Biochemist: The target is a dienelactone hydrolase domain-containing protein from Sphingomonadales: MNDTGGGEPYAYFHGTKALLGELFRPRLQPNGRVVLVIHEADGIGGNVRRHCHKLADLGYTALAADMHGNGEPLEGEAMRRALDEFRKHPDLVRGRVRAGFDALLSVTGVNPAASAAIGFCFGGFAALELARSGAEIAAVASFHGLLTTARPAQTGGVNARIAVFTGARDPLVPHEDVAAFQREMMQAQAQWQLTTYGDARHSFTNEDVDRLGDARMAYDAAAHRLSWRALIDFLDLSLASQSII

The starting binder is a nanobody: EVQLLESGGGEVQPGGSLRLSCAASGFTVSDNVMGWYRQAPGKQREWVSTIRPSGRTNYAESVKGRFTISRDNAKNTLYLQMSSLRAEDTAVYYCAALLLKRLGPVPVGNPPYVYWGQGTLVTVKP

Predicted structure:
């Protein structure tokens, strides 16, 4: 198991559903900013944990959200059913992400103007759903996430700044879906940006993904590095600085 | 009634080892998220390690590779094996249980779901 070390367990709820996230606190100088990080299809795993550590090393407090419940990963049919339910029901996925966002703000006491949400694969879709819901959050970002939705954003309905990082060779995110997302963001009058990496496939940030043997997915070191640097600059420009009290 | 009783603390030289135990009653250890926390004099309580019902474990970076969390389901007991101890590991160590099944709807960030033992002191000599 490629375990990079998890965060401190943090329990919270979406309705009666018990969720167990992982909190990553900065080891050195906190920067007063916080980031919700939403996991891939199966749950909180190595890729999310690696990126939470990267954020903590830069002074962010990160919370890895639990979308599936009880801090337990899913696989196989259970995983596919859970993802389908989230895709079909905007209120469910938006409420589930919102519960994690509220937990992050509660545990840190940070103003939403200093907060962001990011996600990978499924988590990228979930982060965008939070933005589409009109949540008062400064920024969201999606890495190789699905861009379609059962309920598009309304005009004036997006408060967050949005960054999307996607692979041009990602068969799960075809060019038609990228174009539809751009039209949706323009119609919503959102503040958004989108970057496409010409050779990248699905899960291009995930150093472990090649072990799956799935031709739709591949780690892309250049796309990962460039998108991560772009994310950090995006967060720096988008998030307020909060005095540490 | 939930009870958590820690034992196994004491004095140890740097580089030494100790094993902490936490006897639980009123609930089943293997059904719940269990953890160890510590509090050094004058500092806030900090997370050390967690074990989940699935058996999956997680550790704070400061103890990874030196501490091992485990449990004995037959004895309903949680353990923390500590090795390569350092002066900065000196603290009162607390057993914690996250009893999520006993909660109704509660405000986010209010930890009535966490139960604590009384703690056991570990002192690593300078």
């Amino acid at each position: 198991m490629n375990d990079t070390g998890g965060g401190e367990p943090y329990a919270y709820f979406h309705g009666t559903k018990a969720l167990l996230g992982e909190l990553f606190r900065p080891r050195l100088q906190p920067n007063g900013r916080v980031v919700l990080v939403i996991h891939e299809a199966d749950g909180i795993g190595g890729n999310v944990r690696r990126h939470c550590h990267k954020l903590a090393d830069l002074g962010y407090t990160a919370l890895a959200a639990d979308m599936h419940g009880n801090g337990e990963p899913l696989e196989g049919e259970a995983m596919r059913r859970a993802l389908d339910e989230f895709r079909k029901h905007p209120d469910l996925v938006r409420g589930r992400v919102r519960a994690g966002f509220d937990a992050l703000l509660s545990v840190t006491g940070v103003n939403p103007a200093a907060s962001a949400a990011i996600g990978f694969c499924f988590g990228g879709f979930a982060a965008l759903e939070l933005a589409r819901s009109g949540a008062e959050i400064a920024a969201v970002a999606s890495f190789h996430g699905l861009l379609t939705t059962a309920r598009p954003a309304q005009t004036g309905g997006v408060n967050a700044r949005i960054a999307v990082f996607t692979g041009a060779r990602d068969p799960l995110v075809p060019h038609e879906d990228v174009a539809a997302f751009q039209r949706e963001m323009m119609q919503a009058q959102a503040q958004w940006q989108l970057t496409t990496y010409g050779d990248a496939r699905h899960s291009f940030t995930n150093e472990d993904v090649d072990r799956l043997g799935d031709a739709r997915m591949a780690y892309d070191a250049a796309a990962h590095r460039l998108s991560w640097r772009a994310l950090i600059d995006f967060l720096d420009l988008s998030l307020a600085s909060q005095s540490i009290i | 009634e939930v009870q958590l009783l820690e034992s196994g603390g004491g004095e140890v030289q740097p580089g030494g080892s100790l094993r902490l135990s936490c006897a639980a009653s009123g609930f089943t250890v293997s059904d719940n998220v269990m953890g160890w926390y510590r509090q050094a004099p004058g500092k806030q309580r900090e997370w050390v390690s967690t074990i989940r019902p699935s058996g999956r474990t997680n550790y704070a970076e400061s103890v990874k590779g030196r501490f091992t969390i485990s449990r004995d389901n037959a004895k309903n007991t949680l353990y923390l094996q500590m090795s390569s101890l350092r002066a900065e590991d000196t603290a009162v160590y607390y057993c914690a249980a996250l009893l999520l099944k006993r909660l109704g709807p509660v405000p986010v960030g209010n930890p009535p779901y966490v139960y604590w033992g009384q703690g056991t002191l570990v002192t690593v000599k300078p």

How does it sit?

Structural biologist: Every structure and binding outcome here is computed, not measured in an assay. Numbering sequentially along each chain, the binder's framework Trp47 covers target Gly7, Glu8 and Pro9. In CDR2, Thr50 also meets Pro9, and Arg52 forms a salt bridge with target Glu22. CDR3 lies against the target's strand residues Ala11, Phe13 and Ala18.

Biochemist: What does p.Gly104Lys in CDR3 do?

Structural biologist: It gives a better predicted binder, which becomes the running best. Glycine has no stable contact and lysine only grazes target Phe13, but binder Pro105 and Pro112 gain packing on target Phe13 and Ala11, respectively. Replacing flexible glycine may steady the loop.

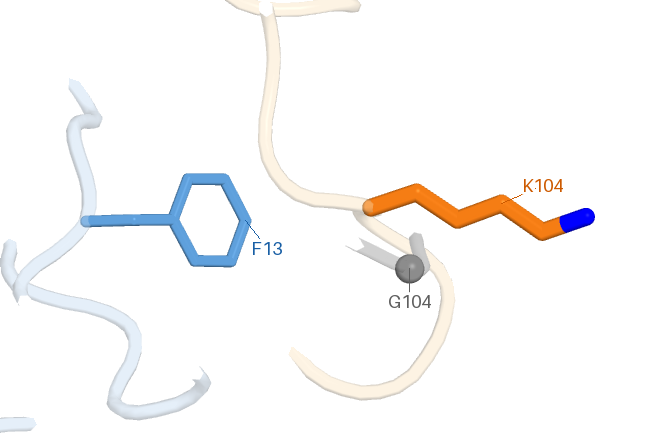
The p.Gly104Lys site, with the old residue gray, the new one orange and target Phe13 blue. The close-ups each come from a single predicted structure, whose polar contacts are dashed; a bond that most other predictions lack is treated as absent in the text.

Biochemist: And p.Leu100Ser, also in CDR3?

Structural biologist: That variant is a far poorer predicted binder. Leucine rests against target Asn70 in the running best. With serine there is no reliable pose, so blaming lost hydrophobic bulk is tentative.

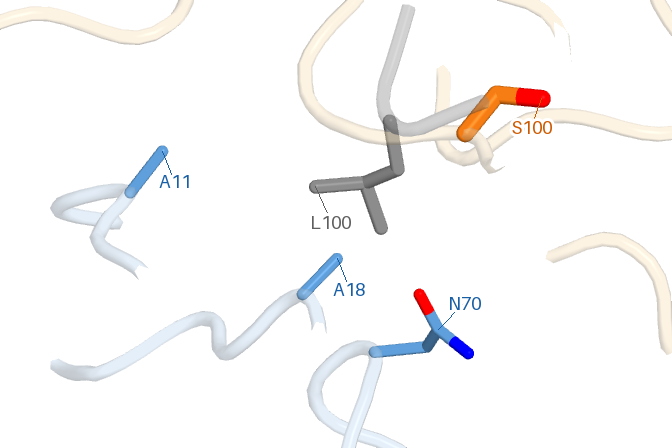
Mutation p.Leu100Ser with target Ala11, Ala18 and Asn70.

Biochemist: What about p.Pro105Trp in the same loop?

Structural biologist: It is a poorer predicted binder. Proline sits against target Phe13, whereas tryptophan finds no lasting partner. New contacts elsewhere, including binder Val106 on Phe13, apparently fail to compensate.

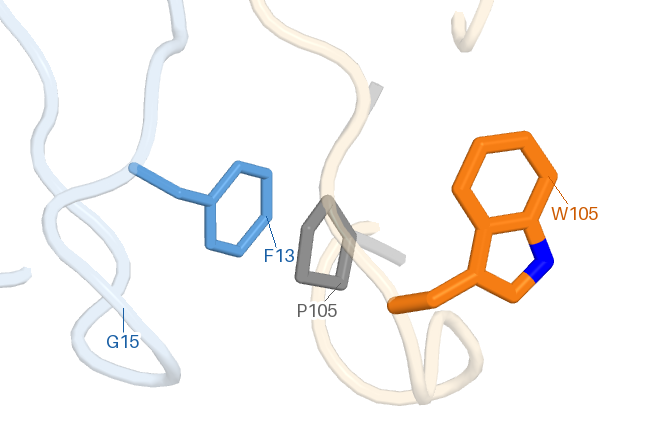
Mutation p.Pro105Trp with target Phe13 and Gly15.

Biochemist: How does p.Arg52Phe in CDR2 fare?

Structural biologist: It makes a far better predicted binder and is carried forward. Arginine's salt bridge to target Glu22 and hydrogen bond to the Gly71 backbone give way to packing on target Pro9 and Leu20, a nonpolar patch that probably suits the ring. Binder Asn58 also gains a hydrogen bond to the target's Gly7 backbone.

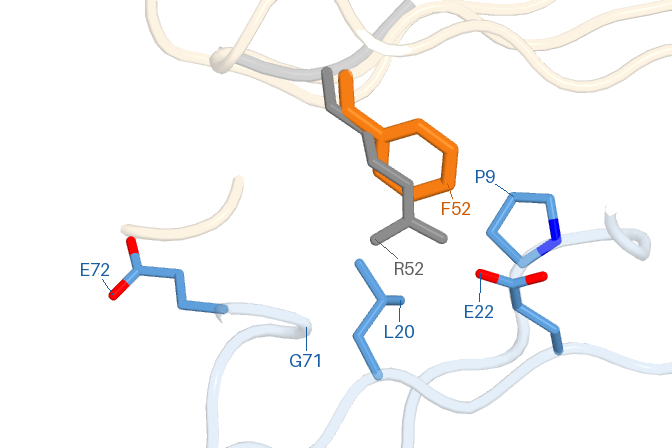
Mutation p.Arg52Phe with target Pro9, Leu20, Glu22 and Gly71.

Biochemist: And p.Val33Ala in CDR1 with p.Arg56Tyr in CDR2?

Structural biologist: Together they give a far poorer predicted binder. Valine's packing on target Pro9 and arginine's salt bridge to target Glu22 disappear, leaving alanine and tyrosine skimming target Leu20 and Arg49. The pose shifts, and binder Tyr37 and Phe52 lose target Glu8 and Pro9. This pair cannot apportion the blame.

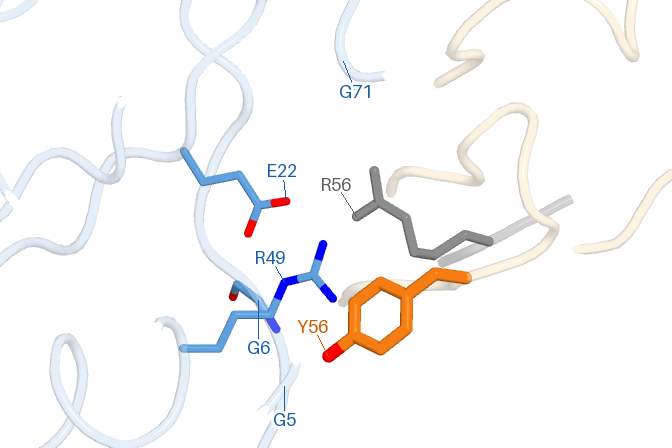
Mutation p.Arg56Tyr with target Glu22 and Arg49.

Biochemist: What happens with p.Tyr113Met in CDR3?

Structural biologist: The result is a poorer predicted binder. Tyrosine lies against target Ala11 and hydrogen-bonds to its backbone, while methionine keeps neither interaction.

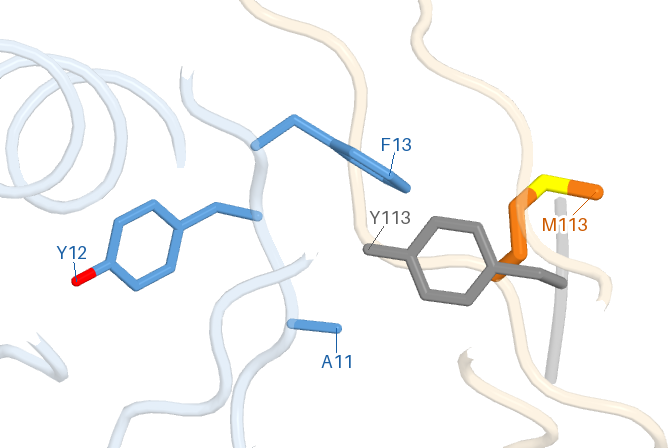
Mutation p.Tyr113Met with target Ala11, Tyr12 and Phe13.

Biochemist: And p.Tyr113Asn?

Structural biologist: Predicted binding is about unchanged, and tyrosine stays. Asparagine also loses target Ala11, so those contacts alone don't explain methionine's penalty.

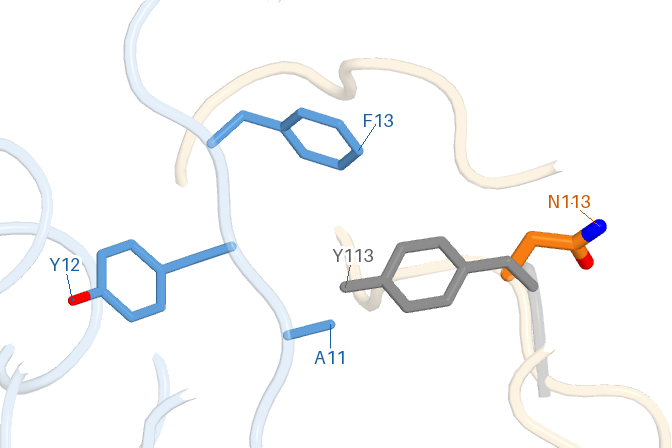
Mutation p.Tyr113Asn with target Ala11, Tyr12 and Phe13.

Biochemist: What about p.Val106Pro in CDR3?

Structural biologist: It is a comparable predicted binder and isn't kept. Proline settles against target Phe13, which valine only brushes, but the added contact brings no evident benefit.

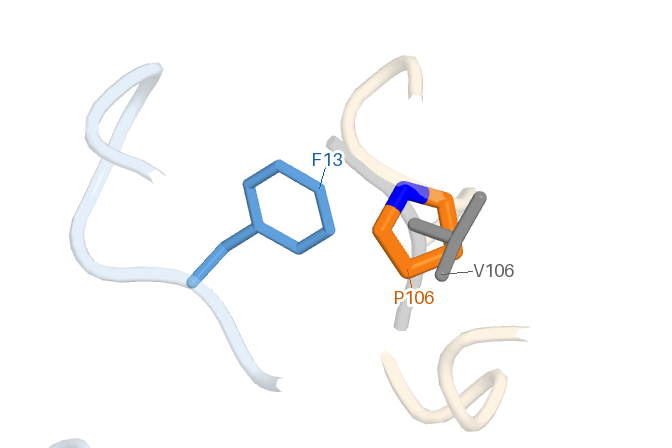
Mutation p.Val106Pro with target Phe13.

Biochemist: What does the reversal p.Lys104Gly do?

Structural biologist: It yields a far poorer predicted binder. Both residues merely graze target Phe13, yet with glycine, binder Pro105 loses that ring, while binder Tyr37 loses its hydrogen bond to target Glu8 and binder Phe52 leaves target Pro9. Lysine probably helps indirectly, through loop shape.

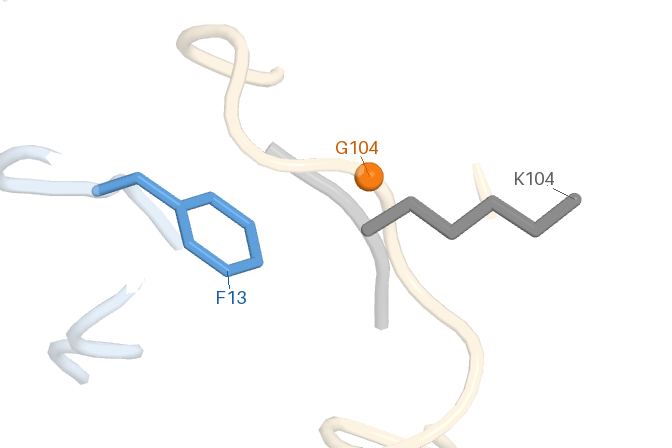
Mutation p.Lys104Gly with target Phe13.

Biochemist: And next door, p.Pro105Asn?

Structural biologist: That is a poorer predicted binder. Proline meets target Phe13 and Thr16, and asparagine holds neither. Since tryptophan also falls short, proline's compact, rigid ring seems to matter.

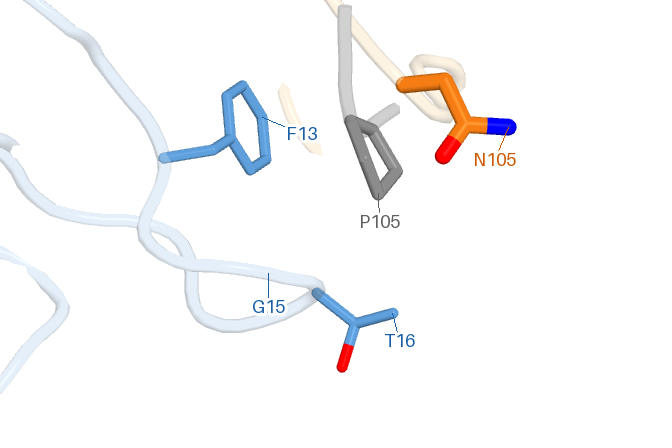
Mutation p.Pro105Asn with target Phe13, Gly15 and Thr16.

Biochemist: How about p.Lys104Thr with p.Tyr113Asn?

Structural biologist: The pair makes a poorer predicted binder. Threonine grazes target Phe13 as lysine does, and asparagine loses target Ala11. Because p.Tyr113Asn alone is neutral, threonine is the likelier cause, though its contacts don't show why.

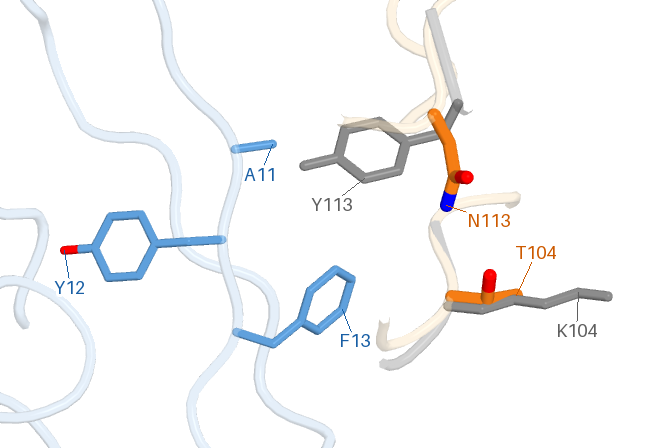
Mutations p.Lys104Thr and p.Tyr113Asn with target Ala11 and Phe13.

Biochemist: And p.Tyr59Arg in CDR2 with p.Leu98Ile in CDR3?

Structural biologist: This variant is a better predicted binder and becomes the running best. Where tyrosine hardly reaches target Gly6, arginine lies against target Gly5 and forms a backbone-to-backbone hydrogen bond with it. Binder Asn58 gains Gly5 too. Isoleucine trades leucine's contact with target Ala11 for Pro9. Either mutation, or both, could be improving the fit.

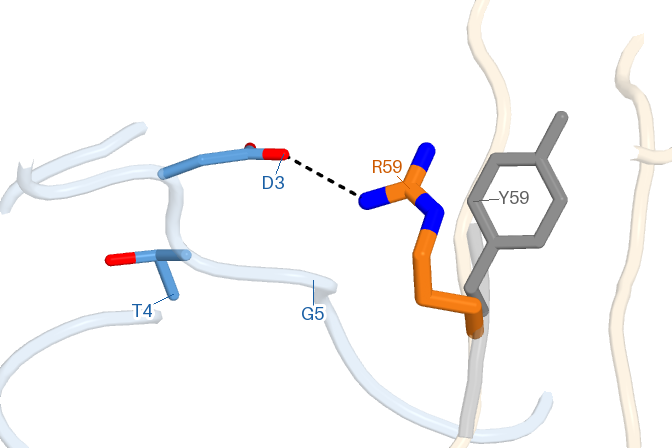
Mutation p.Tyr59Arg with target Asp3, Thr4 and Gly5.

Biochemist: What about p.Thr50Ile in CDR2?

Structural biologist: It is a far poorer predicted binder. Both side chains contact target Pro9, but with isoleucine, binder Val33 and Phe52 lose that proline, and binder Tyr37 loses its hydrogen bond to target Glu8. The extra bulk may crowd its neighbors.

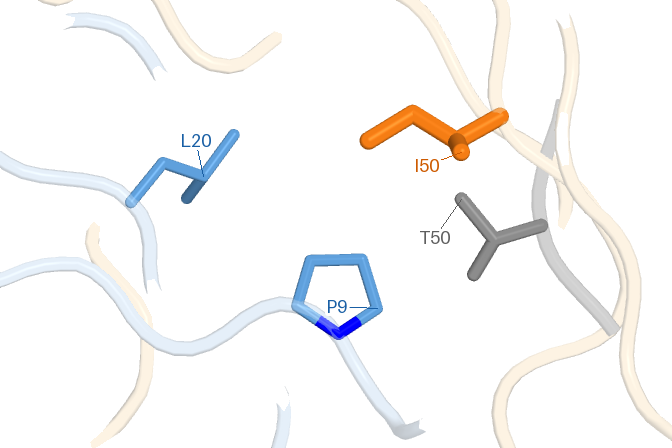
Mutation p.Thr50Ile with target Pro9 and Leu20.

Biochemist: And p.Pro111Val with p.Tyr113Asn, both in CDR3?

Structural biologist: Predicted binding stays about level, and neither is kept. Proline's faint touch on target Tyr10 and tyrosine's hold on target Ala11 vanish. Binder Pro112 picks up Ala11, perhaps compensating.

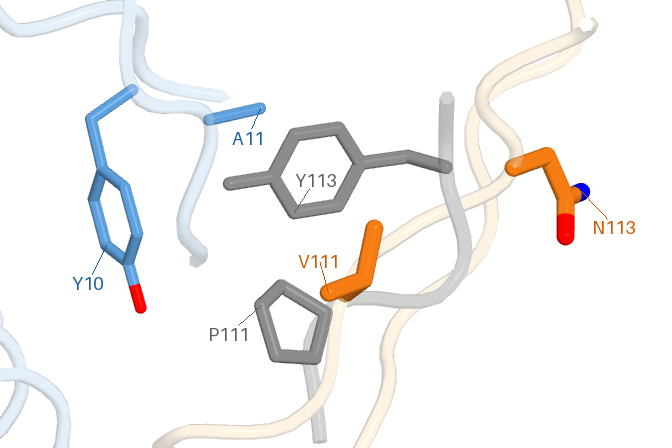
Mutations p.Pro111Val and p.Tyr113Asn with target Tyr10 and Ala11.

Biochemist: What does p.Arg56Tyr do alone?

Structural biologist: It produces a far poorer predicted binder. Arginine lies against target Arg49 despite their like charges. Tyrosine keeps that packing and adds a hydrogen bond, but binder Arg59 loses target Gly5, and binder Tyr37 its hydrogen bond to target Glu8. Those losses may outweigh the local gain.

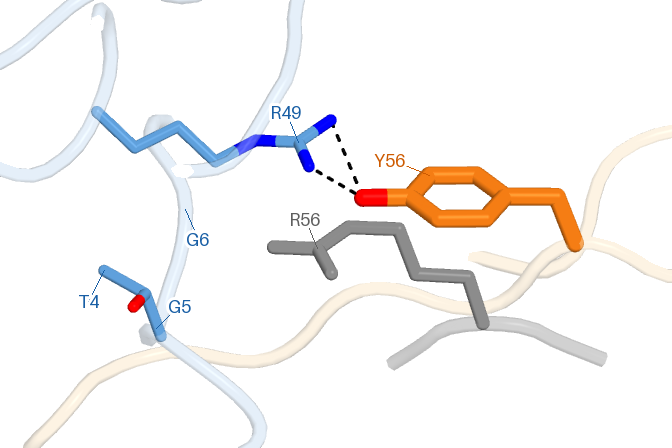
Mutation p.Arg56Tyr with target Gly5, Gly6 and Arg49.

Biochemist: And p.Phe52Met in CDR2?

Structural biologist: A far poorer predicted binder results. Methionine keeps target Leu20 but contacts Gly71 instead of Pro9, which binder Val33 also loses. Hydrophobicity alone seems insufficient, and a flat ring may span the patch better.

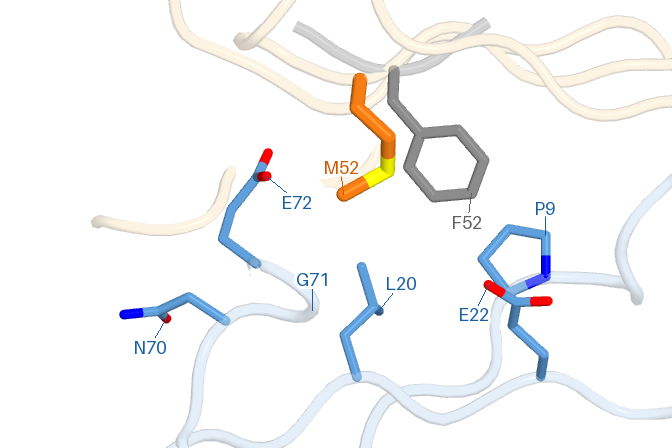
Mutation p.Phe52Met with target Pro9, Leu20 and Gly71.

Biochemist: What about p.Arg56Lys in CDR2 with p.Gly109Pro in CDR3?

Structural biologist: That combination is a poorer predicted binder. Lysine remains near target Arg49's positive charge without arginine's packing, and binder Asn58 and Arg59 lose target Gly5. Proline, like glycine, only skims target Ser106. The contacts point toward lysine, but neither mutation is isolated.

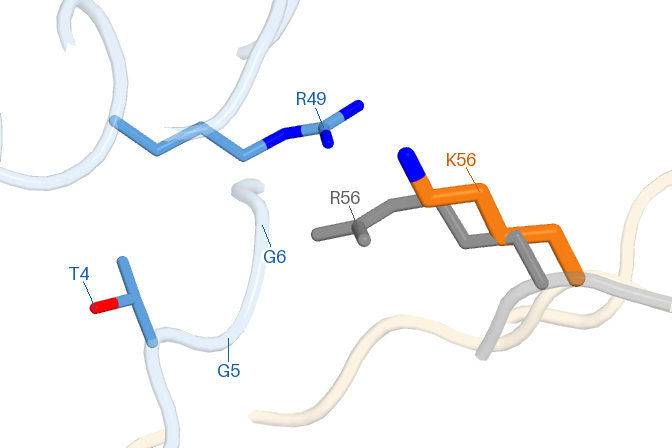
Mutation p.Arg56Lys with target Gly5, Gly6 and Arg49.

Biochemist: Which design ranks highest overall?

Structural biologist: The one carrying p.Arg52Phe, p.Tyr59Arg, p.Leu98Ile and p.Gly104Lys. It is a far better predicted binder than the start, with a confidently modelled interface. Its sequence is: EVQLLESGGGEVQPGGSLRLSCAASGFTVSDNVMGWYRQAPGKQREWVSTIFPSGRTNRAESVKGRFTISRDNAKNTLYLQMSSLRAEDTAVYYCAAILLKRLKPVPVGNPPYVYWGQGTLVTVKP

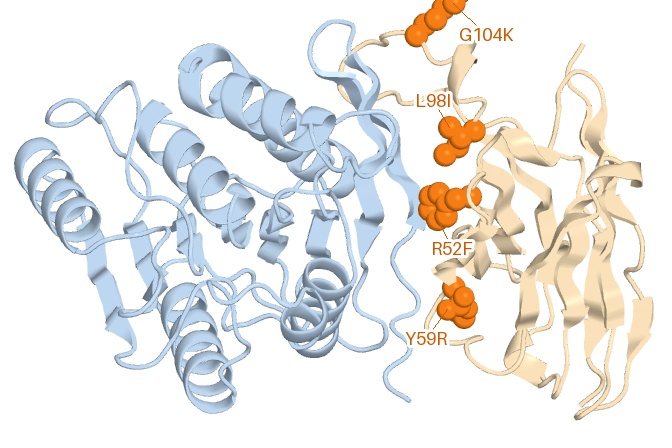
The final complex, with the target pale blue, the binder pale orange and side chains that differ from the start as orange spheres.

Biochemist: So what does this target want from a binder?

Structural biologist: The predictions favor close packing around target Pro9 by binder Val33, Trp47, Thr50, Phe52 and Ile98, with a small side chain at 50 and an aromatic ring at 52 that also reaches target Leu20. Alongside, binder Tyr37 hydrogen-bonds to target Glu8, while binder Asn58 and Arg59 bond to the backbone of the target's glycine-rich loop. They also favor arginine at binder position 56, proline at 105 against target Phe13, and lysine at 104, probably for loop shape.

Binder positions 106 and 111 look more tolerant, and 113 accepts asparagine but not methionine. The predictions argue against isoleucine at 50, arginine or methionine at 52, tyrosine at 56, serine at 100, glycine at 104, and tryptophan or asparagine at 105. Above all, they disfavor gaining a local contact at the cost of the network around target Glu8 and Pro9.